User: How does this nanobody sit on its target, an Activator of Hsp90 ATPase homologue 1/2-like C-terminal domain-containing protein?

Target: METIETLEFKIRIKASAEKVWSVLWNDETYKKWTGAFCEGSYAVSDWNEGDKIHFMSPNGEGMNSIIEKKTPNEYMAFKHLGEIKDFKELPIDDETKKWSGAMETYRLTVDDEFTDLVAQVDVVEKYIDYFKEAFPKGLETVKELSEK

Starting nanobody: EVQLVESGGGVVQPGRSLRLSCAASGFSVRGSFMHWVRQAPGKGLEWIGNIFTGNVKHYNPSLKSLVTISRDDSTNTLYLQMNSLRAEDTAIYYCAREFAPFFFYRRNGLSADYWGKGTLVTVSS

In silico complex, binder last:
């Protein structure tokens, strides 16, 4: 099994949890804050708990995932299952099994006029330093969009 | 505009060493996934290795003992050091910027959004 580490990122936002939630998971704003990782990234899903979700790059690569838990305005959990290449899901083979089941979670906690956002992501060693740099930039964009 | 320019290629004797450079402009190599890739005559692309922020490096296992990737953030330049060169190392060598993924699904991917023009290395006996 590949070495996987859970990274945690926190940001305090002066906005309602409902507003932060909308910025995170609305298609228009989702593309904006995830653009910090990958310009043109998007998601394809019906966005219900238990639904499939494809996290896509414009080049046809992405992740085949499931919405493991969704508590509106409070908690979102994604479980990453496999790769997408050329806009098609790849089989879950031995290489994919090294990381399949990795989690990405977002929790919102209300504190008066503030919402505290905590993101946790399971990351393979190869990308730890990348996400340590990129994730805070994405979260700053969430903050900026929410506080408008 | 993003631009990558490789240099340092040429004709070298077997057993010698060579260092290639890749000068980047329009973005910072420090915060990017940078790769070296080569293409021997009549063959497909062969991934050599990459470098990430914090000097984290990964190499093609078949080349790991022969190559070293480094970068100089102050000159925005990527380097490939190659040792004990063999005739089979004759190739065009490219640097490339990885399409920065939101996801961690990339193993040893060559999903690059920008490529250099390449520099030819000929290992001649």
């Amino acid at each position: 099994m590949e070495t996987i580490e859970t990274l945690e990122f926190k940001i305090r936002i002066k906005a309602s949890a409902e507003k932060v939630w909308s910025v995170l998971w609305n298609d228009e704003t989702y593309k904006k804050w995830t653009g910090a990782f990958c310009e043109g990234s998007y998601a394809v899903s019906d966005w219900n708990e238990g639904d499939k979700i494809h996290f896509m790059s414009p080049n046809g690569e992405g992740m085949n995932s499931i919405i493991e838990k969704k508590t509106p305005n409070e908690y979102m959990a994604f479980k990453h299952l496999g790769e997408i290449k050329d806009f098609k899901e790849l089989p879950i083979d031995d290489e994919t099994k090294k990381w399949s089941g990795a989690m990405e979670t977002y929790r919102l906690t209300v504190d008066d006029e503030f919402t505290d956002l905590v993101a946790q992501v399971d990351v393979v060693e190869k990308y730890i330093d990348y996400f340590k740099e990129a994730f805070p930039k994405g979260l700053e964009t969430v903050k900026e969009l929410s506080e408008k | 505009e993003v631009q990558l320019v490789e240099s340092g290629g040429g004709v070298v004797q077997p057993g010698r060493s060579l260092r290639l450079s890749c000068a980047a402009s329009g973005f910072s190599v420090r915060g990017s996934f940078m790769h070296w890739v080569r293409q021997a005559p009549g063959k497909g692309l062969e991934w050599i290795g990459n470098i990430f922020t914090g000097n984290v490096k990964h190499y093609n296992p078949s080349l790991k003992s022969l190559v070293t990737i480094s970068r100089d953030d102050s000159t925005n330049t990527l380097y490939l050091q190659m040792n004990s060169l063999r005739a089979e190392d004759t190739a065009i060598y490219y640097c490339a910027r990885e399409f920065a993924p939101f996801f961690f699904y990339r193993r040893n991917g060559l999903s690059a959004d920008y490529w250099g023009k390449g520099t030819l290395v000929t290992v001649s006996s």

Model: It has no reliable placement on the target. All structures and binding effects here are model predictions, so experiments might show something different. Residues are numbered sequentially along each chain, without an antibody scheme.

User: What do F52I in CDR2 and F99E and F102R in CDR3 do?

Model: They are expected to hurt, so the starting design remains the parent, the best design so far. Three aromatic rings give way to a branched side chain and two charges. Neither design docks convincingly, so contacts cannot explain the result.

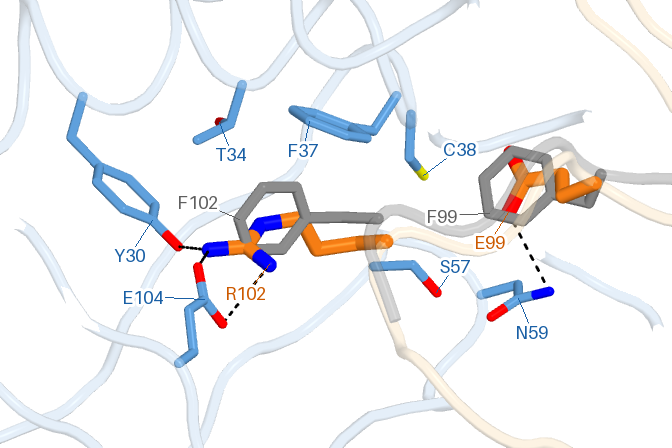
F102R and F99E are shown with target Phe37, Cys38 and Ser57, with old side chains gray, new ones orange and target residues blue. Each close-up shows one of several predicted models, with close polar atoms joined by dashes; a bond that most other predictions lack is treated as absent in the text.

User: What about G54Y in CDR2 with F102L?

Model: This pair is expected to help greatly and gives the new parent. The nanobody now has a defined placement. Its Tyr54 hydrogen-bonds to the target's Ala36 backbone and lies against helix residues Tyr130, Glu133, Ala134 and Lys137. Binder Leu102 nestles against target Cys38, Met56, Ser57 and Gly62. A ring replacing glycine plausibly supplies an anchor, but either mutation could drive the gain.

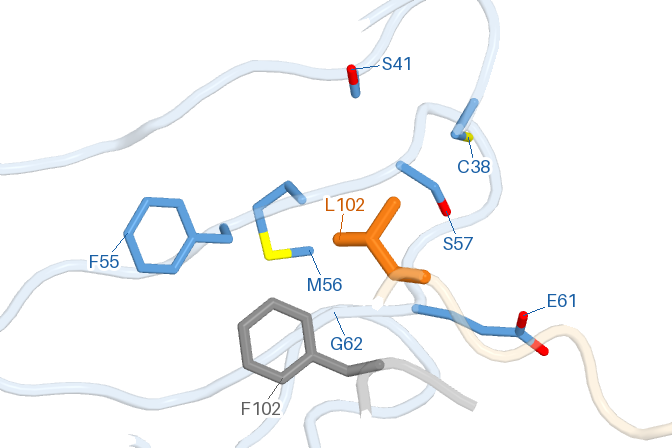
F102L is shown with target Cys38, Met56, Ser57 and Gly62, the old binder overlaid on the new pose.

User: And V56E with N108Y?

Model: They are expected to hurt badly, so the parent stays. Binder Val56 rests against target Asp129, Tyr130 and Glu133, while binder Asn108 grazes target Glu2. The variant loses its reliable placement. A glutamate between two acids may be repelled, though the new tyrosine could contribute too.

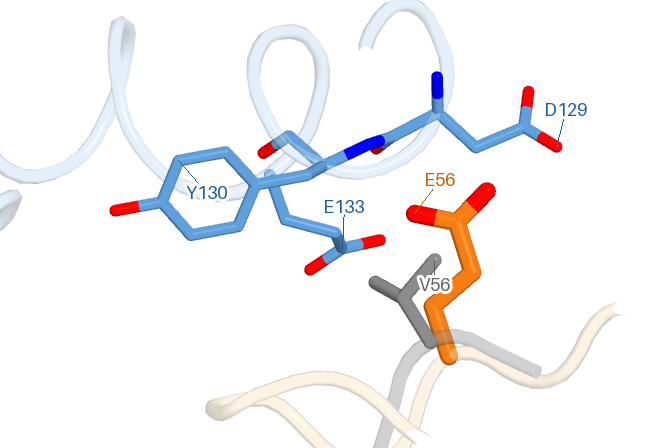
V56E is shown with target Asp129, Tyr130 and Glu133, the variant overlaid on the parent's pose.

User: How do Y54F, F104Y and D113Y fare?

Model: These are expected to hurt severely and are dropped. Binder Phe54 keeps the helix contacts but, lacking a hydroxyl, loses the bond to target Ala36. The binder's ring at 104 trades target Glu104 and Val121 for Met63 and His80, retaining Phe131. Binder position 113 makes no lasting contact either way. The missing bond may matter, as may binder Val56 losing target Asp129 and Tyr130.

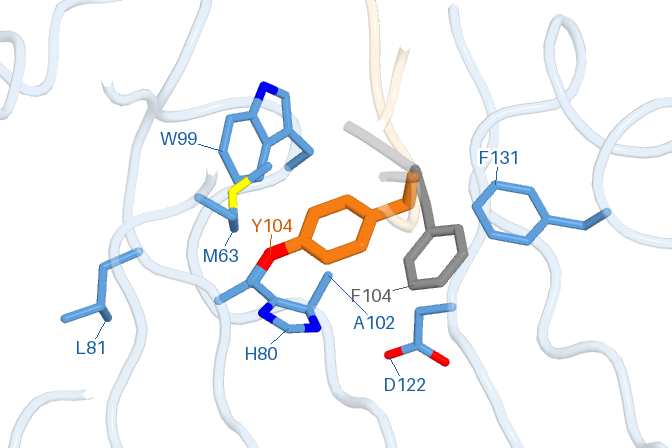
F104Y appears with target Met63, His80 and Phe131.

User: What happens with F99Y, F104W and Y105W?

Model: Little change is expected, and the parent stays. Binder position 99 still meets target Glu61, and binder Trp104 keeps target Phe131 while exchanging its other neighbors for Phe37. Binder Trp105 preserves the tyrosine's contacts with target Met63, His80, Trp99, Ala102 and Asp122, including the hydrogen bond to the Asp122 backbone. It apparently substitutes as another aromatic donor.

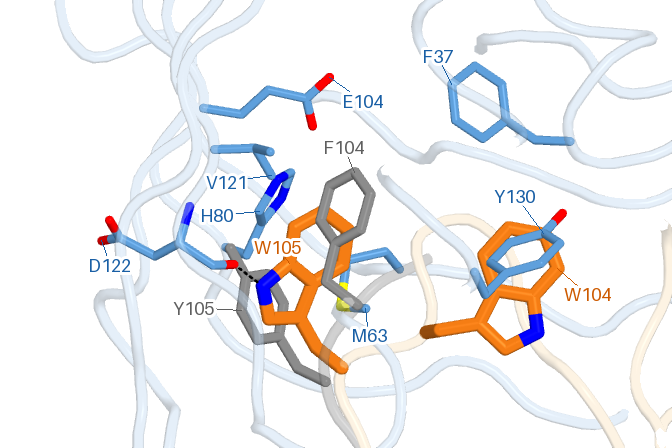
Y105W and F104W appear with target Phe37, Met63, His80 and Asp122.

User: What of A100H and R107T?

Model: Together they are expected to help, and both carry forward. Binder position 107 exchanges a salt bridge with target Asp93 for a hydrogen bond to Glu95. Neither residue at binder position 100 holds a steady contact. Elsewhere, binder Thr53 gains target Tyr130, and the binder's Asn108 backbone bonds to target Lys126, suggesting that the loops settle better.

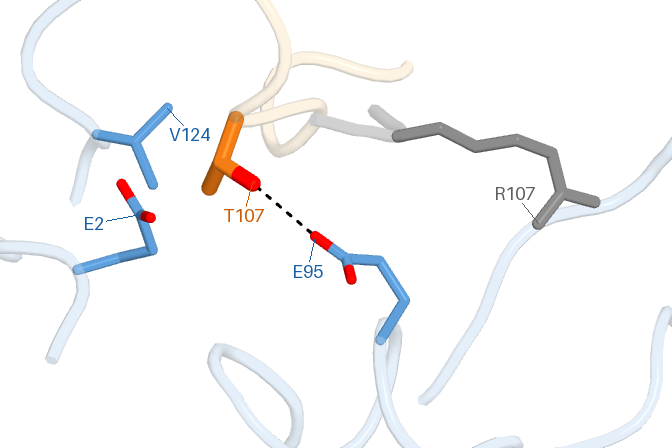
R107T is shown with target Glu2, Glu95 and Val124, the old binder overlaid on the new pose.

User: And F99W with D113M?

Model: This step is expected to be neutral and is not kept. The larger ring at binder position 99 retains target Glu61, leaves Asn59 and reaches Lys85 and Leu90. Binder Met113 removes a negative charge near target Glu61, which gains bonds to binder Arg97 and Tyr114. Losing binder Asn108's bond to target Lys126 may offset these gains.

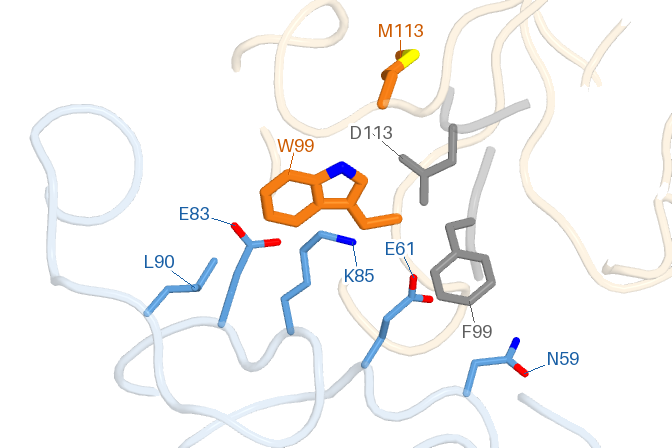
F99W and D113M appear with target Glu61, Lys85 and Leu90.

User: What do H100P and Y105F do?

Model: The pair is expected to hurt, leaving the parent in place. Binder Pro100 brushes target Phe37 and Cys38, where histidine has no stable partner. Binder Phe105 keeps most neighbors but loses target Asp122 and its hydrogen bond. The salt bridge from binder Glu98 to target Lys126 also disappears, so lost polar contacts may be responsible.

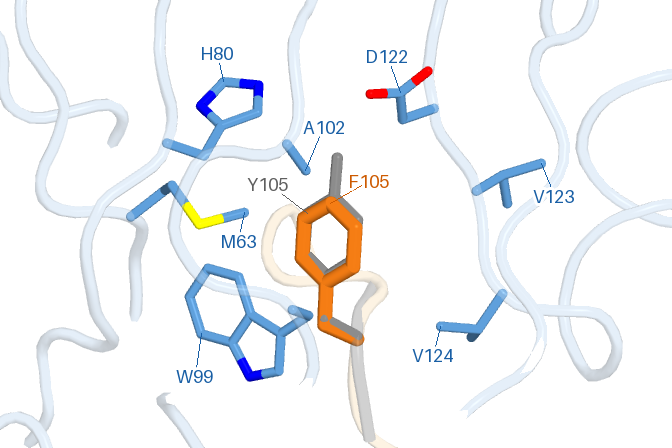
Y105F appears with target Met63, His80, Trp99 and Asp122.

User: How about F52Y and S111G?

Model: No real difference is expected, so neither is kept. Binder position 52 retains target Tyr127 but releases Lys126. That lysine also loses hydrogen bonds to binder Ser111 and Asn108 while gaining one to the Leu110 backbone, which perhaps compensates.

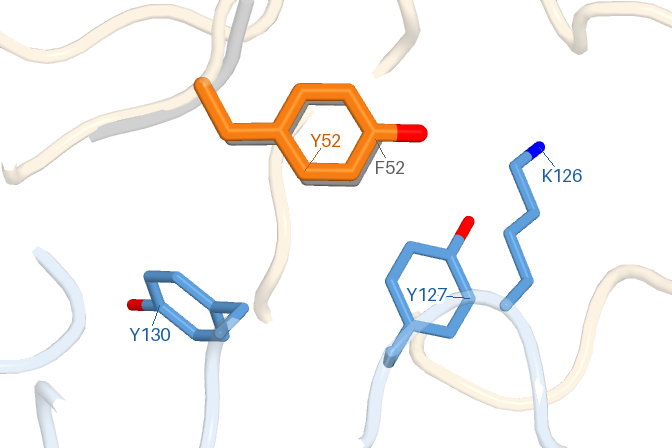
F52Y appears with target Lys126, Tyr127 and Tyr130.

User: What about G31N in CDR1, with L102P and G109Y?

Model: The combination is expected to help and becomes the parent. In place of leucine, binder Pro102 keeps target Phe55 and Met56 and trades Cys38 and Ser41 for Ser57 and Gly62. Binder Tyr109 leans on target Lys126, which glycine only skims, and binder Asn31 adds a faint contact with target Glu39. Proline may stiffen the loop while tyrosine covers the lysine's hydrocarbon stem, but their contributions are not separated.

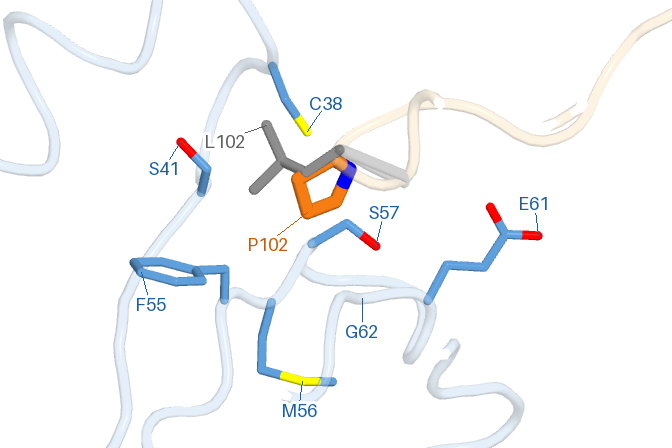
L102P appears with target Phe55, Met56, Ser57 and Gly62.

User: And E98Y with F103K?

Model: They are expected to hurt greatly and are discarded. Binder Glu98 forms a salt bridge with target Lys126 and a hydrogen bond to Tyr127, whereas tyrosine merely grazes the latter. Binder Phe103 sits against target Met63, Glu83 and Trp99, while lysine meets Phe55, Met63 and His80 and pairs with Glu104. That new salt bridge seemingly cannot repay the lost bonds and aromatic packing.

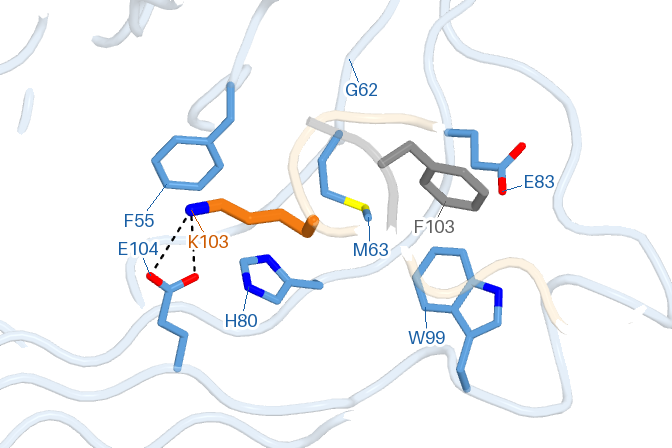
F103K appears with target Phe55, Met63, Trp99 and Glu104.

User: What comes of T53R and Y105F?

Model: This step is expected to hurt, so the parent stands. Binder position 53 swaps a light touch on target Tyr130 for a hydrogen bond to the Gly35 backbone. Binder Phe105 stays in its pocket but cannot hydrogen-bond to target Asp122. Either that loss or the bulky arginine could be the cost.

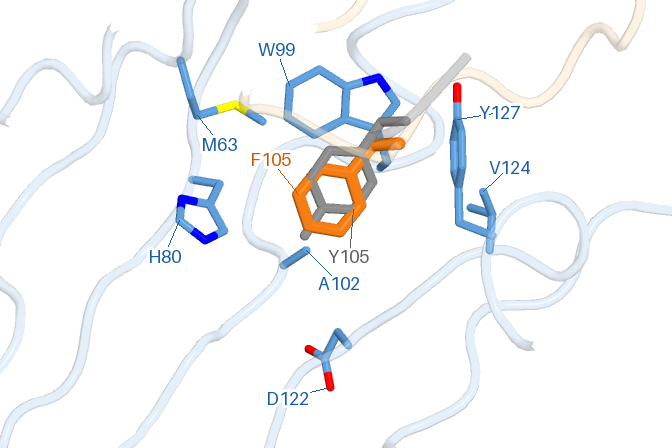
Y105F appears with target Trp99, Asp122, Val124 and Tyr127.

User: What if Y105F comes with F99Y?

Model: Then the expected effect is about nil, and the parent is retained. Binder Tyr99 leaves target Lys85 for Ser57 and Asn59, hydrogen-bonding to the serine, and binder His100 gains a bond to the target's Phe37 backbone. Binder Phe105 again lacks the bond to target Asp122, so that bond appears dispensable here, perhaps because others replace it.

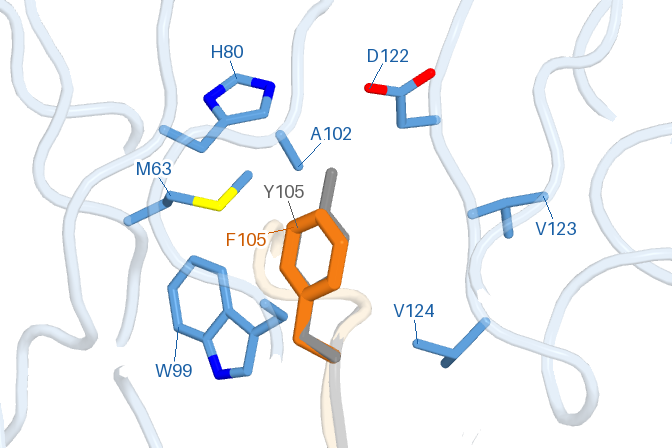
Y105F appears with target His80, Trp99, Asp122 and Val124.

User: How do H58Y, Y105I and Y109P fare?

Model: They are expected to hurt badly, and none is kept. Binder position 58 still hydrogen-bonds to target Asp129. Binder Ile105 holds target Trp99 and Ala102 but loses Met63, His80 and the Asp122 bond, while binder Pro109 scarcely reaches target Lys126. The nanobody also shifts, possibly reflecting an underfilled pocket or a loop constrained by proline.

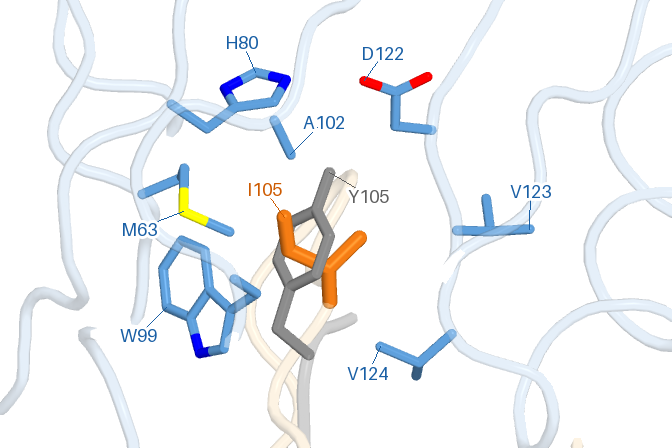
Y105I appears with target Met63, His80, Trp99 and Ala102.

User: And F52L, P101A and F104L?

Model: These mutations are expected to hurt and are set aside. Binder Leu52 loses target Tyr127 and only brushes Tyr130. Binder Leu104 keeps both tyrosines but loses target Phe131, and binder position 101 makes only glancing contacts either way. The smaller side chains probably cover this aromatic patch less well.

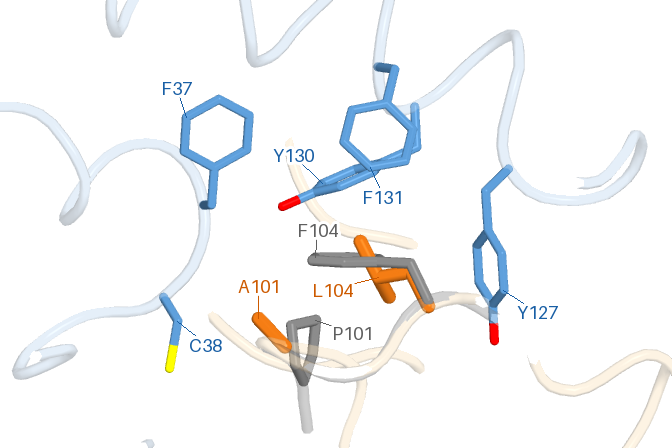
F104L and P101A appear with target Phe37, Tyr127, Tyr130 and Phe131.

User: What about F103Y and R106S?

Model: Together they are expected to hurt, so the parent stays. The ring at binder position 103 keeps target Met63 but moves from Glu83 and Trp99 to Phe55 and Glu104. Binder Ser106 makes only faint contacts in place of arginine's salt bridge to target Glu83. Either loss could explain the result.

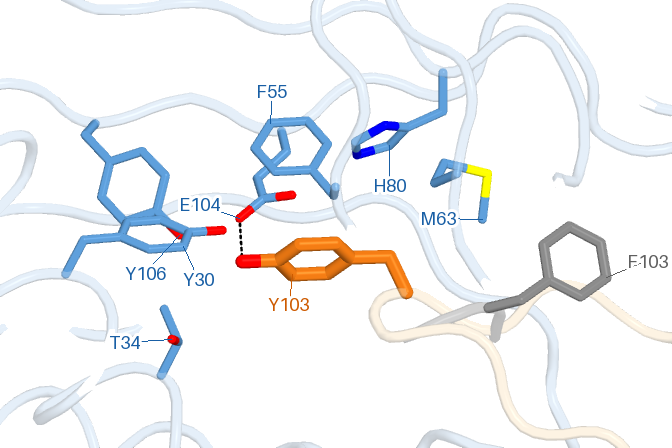
F103Y appears with target Phe55, Met63 and Glu104.

User: Which design is best overall?

Model: The one carrying G31N, G54Y, A100H, F102P (by way of leucine), R107T and G109Y. Together these are expected to help greatly relative to the start, and the interface is confidently predicted.

Its sequence: EVQLVESGGGVVQPGRSLRLSCAASGFSVRNSFMHWVRQAPGKGLEWIGNIFTYNVKHYNPSLKSLVTISRDDSTNTLYLQMNSLRAEDTAIYYCAREFHPPFFYRTNYLSADYWGKGTLVTVSS

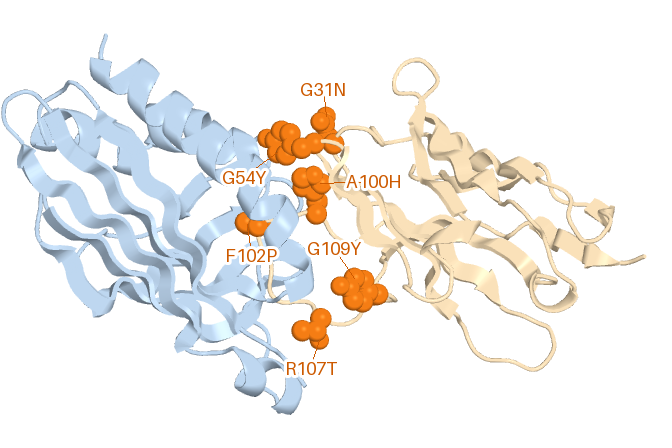
The whole complex shows the target in pale blue and the binder in pale orange, with side chains that differ from the start as orange spheres.

User: What does this target want from a binder?

Model: The predictions favor an aromatic interface built mainly from CDR2 and CDR3, though mutations come in groups, so individual preferences are inferences. Binder Tyr54 lies along the target helix around Tyr130 and bonds to the Ala36 backbone. Binder Phe33, Phe52 and Phe104 cover the target patch of Tyr127, Tyr130 and Phe131. Binder Phe103 and Tyr105 fill the region around target Met63 and Trp99, with tryptophan apparently tolerated at 105 and phenylalanine only in some company. A compact nonpolar residue at binder position 102 suits target Phe55 and Met56.

Around that core, they favor matched polar partners: binder Glu98 with target Lys126, binder Arg106 with target Glu83, and binder His58 with target Asp129. Binder Tyr109 also covers target Lys126, and position 99 appears to accept several aromatics.

They disfavor combinations that put an acid at binder position 56, remove the hydroxyl at 54, give up the charges at 98 or 106, or replace the rings at 52, 103, 104 or 105 with nonaromatic side chains.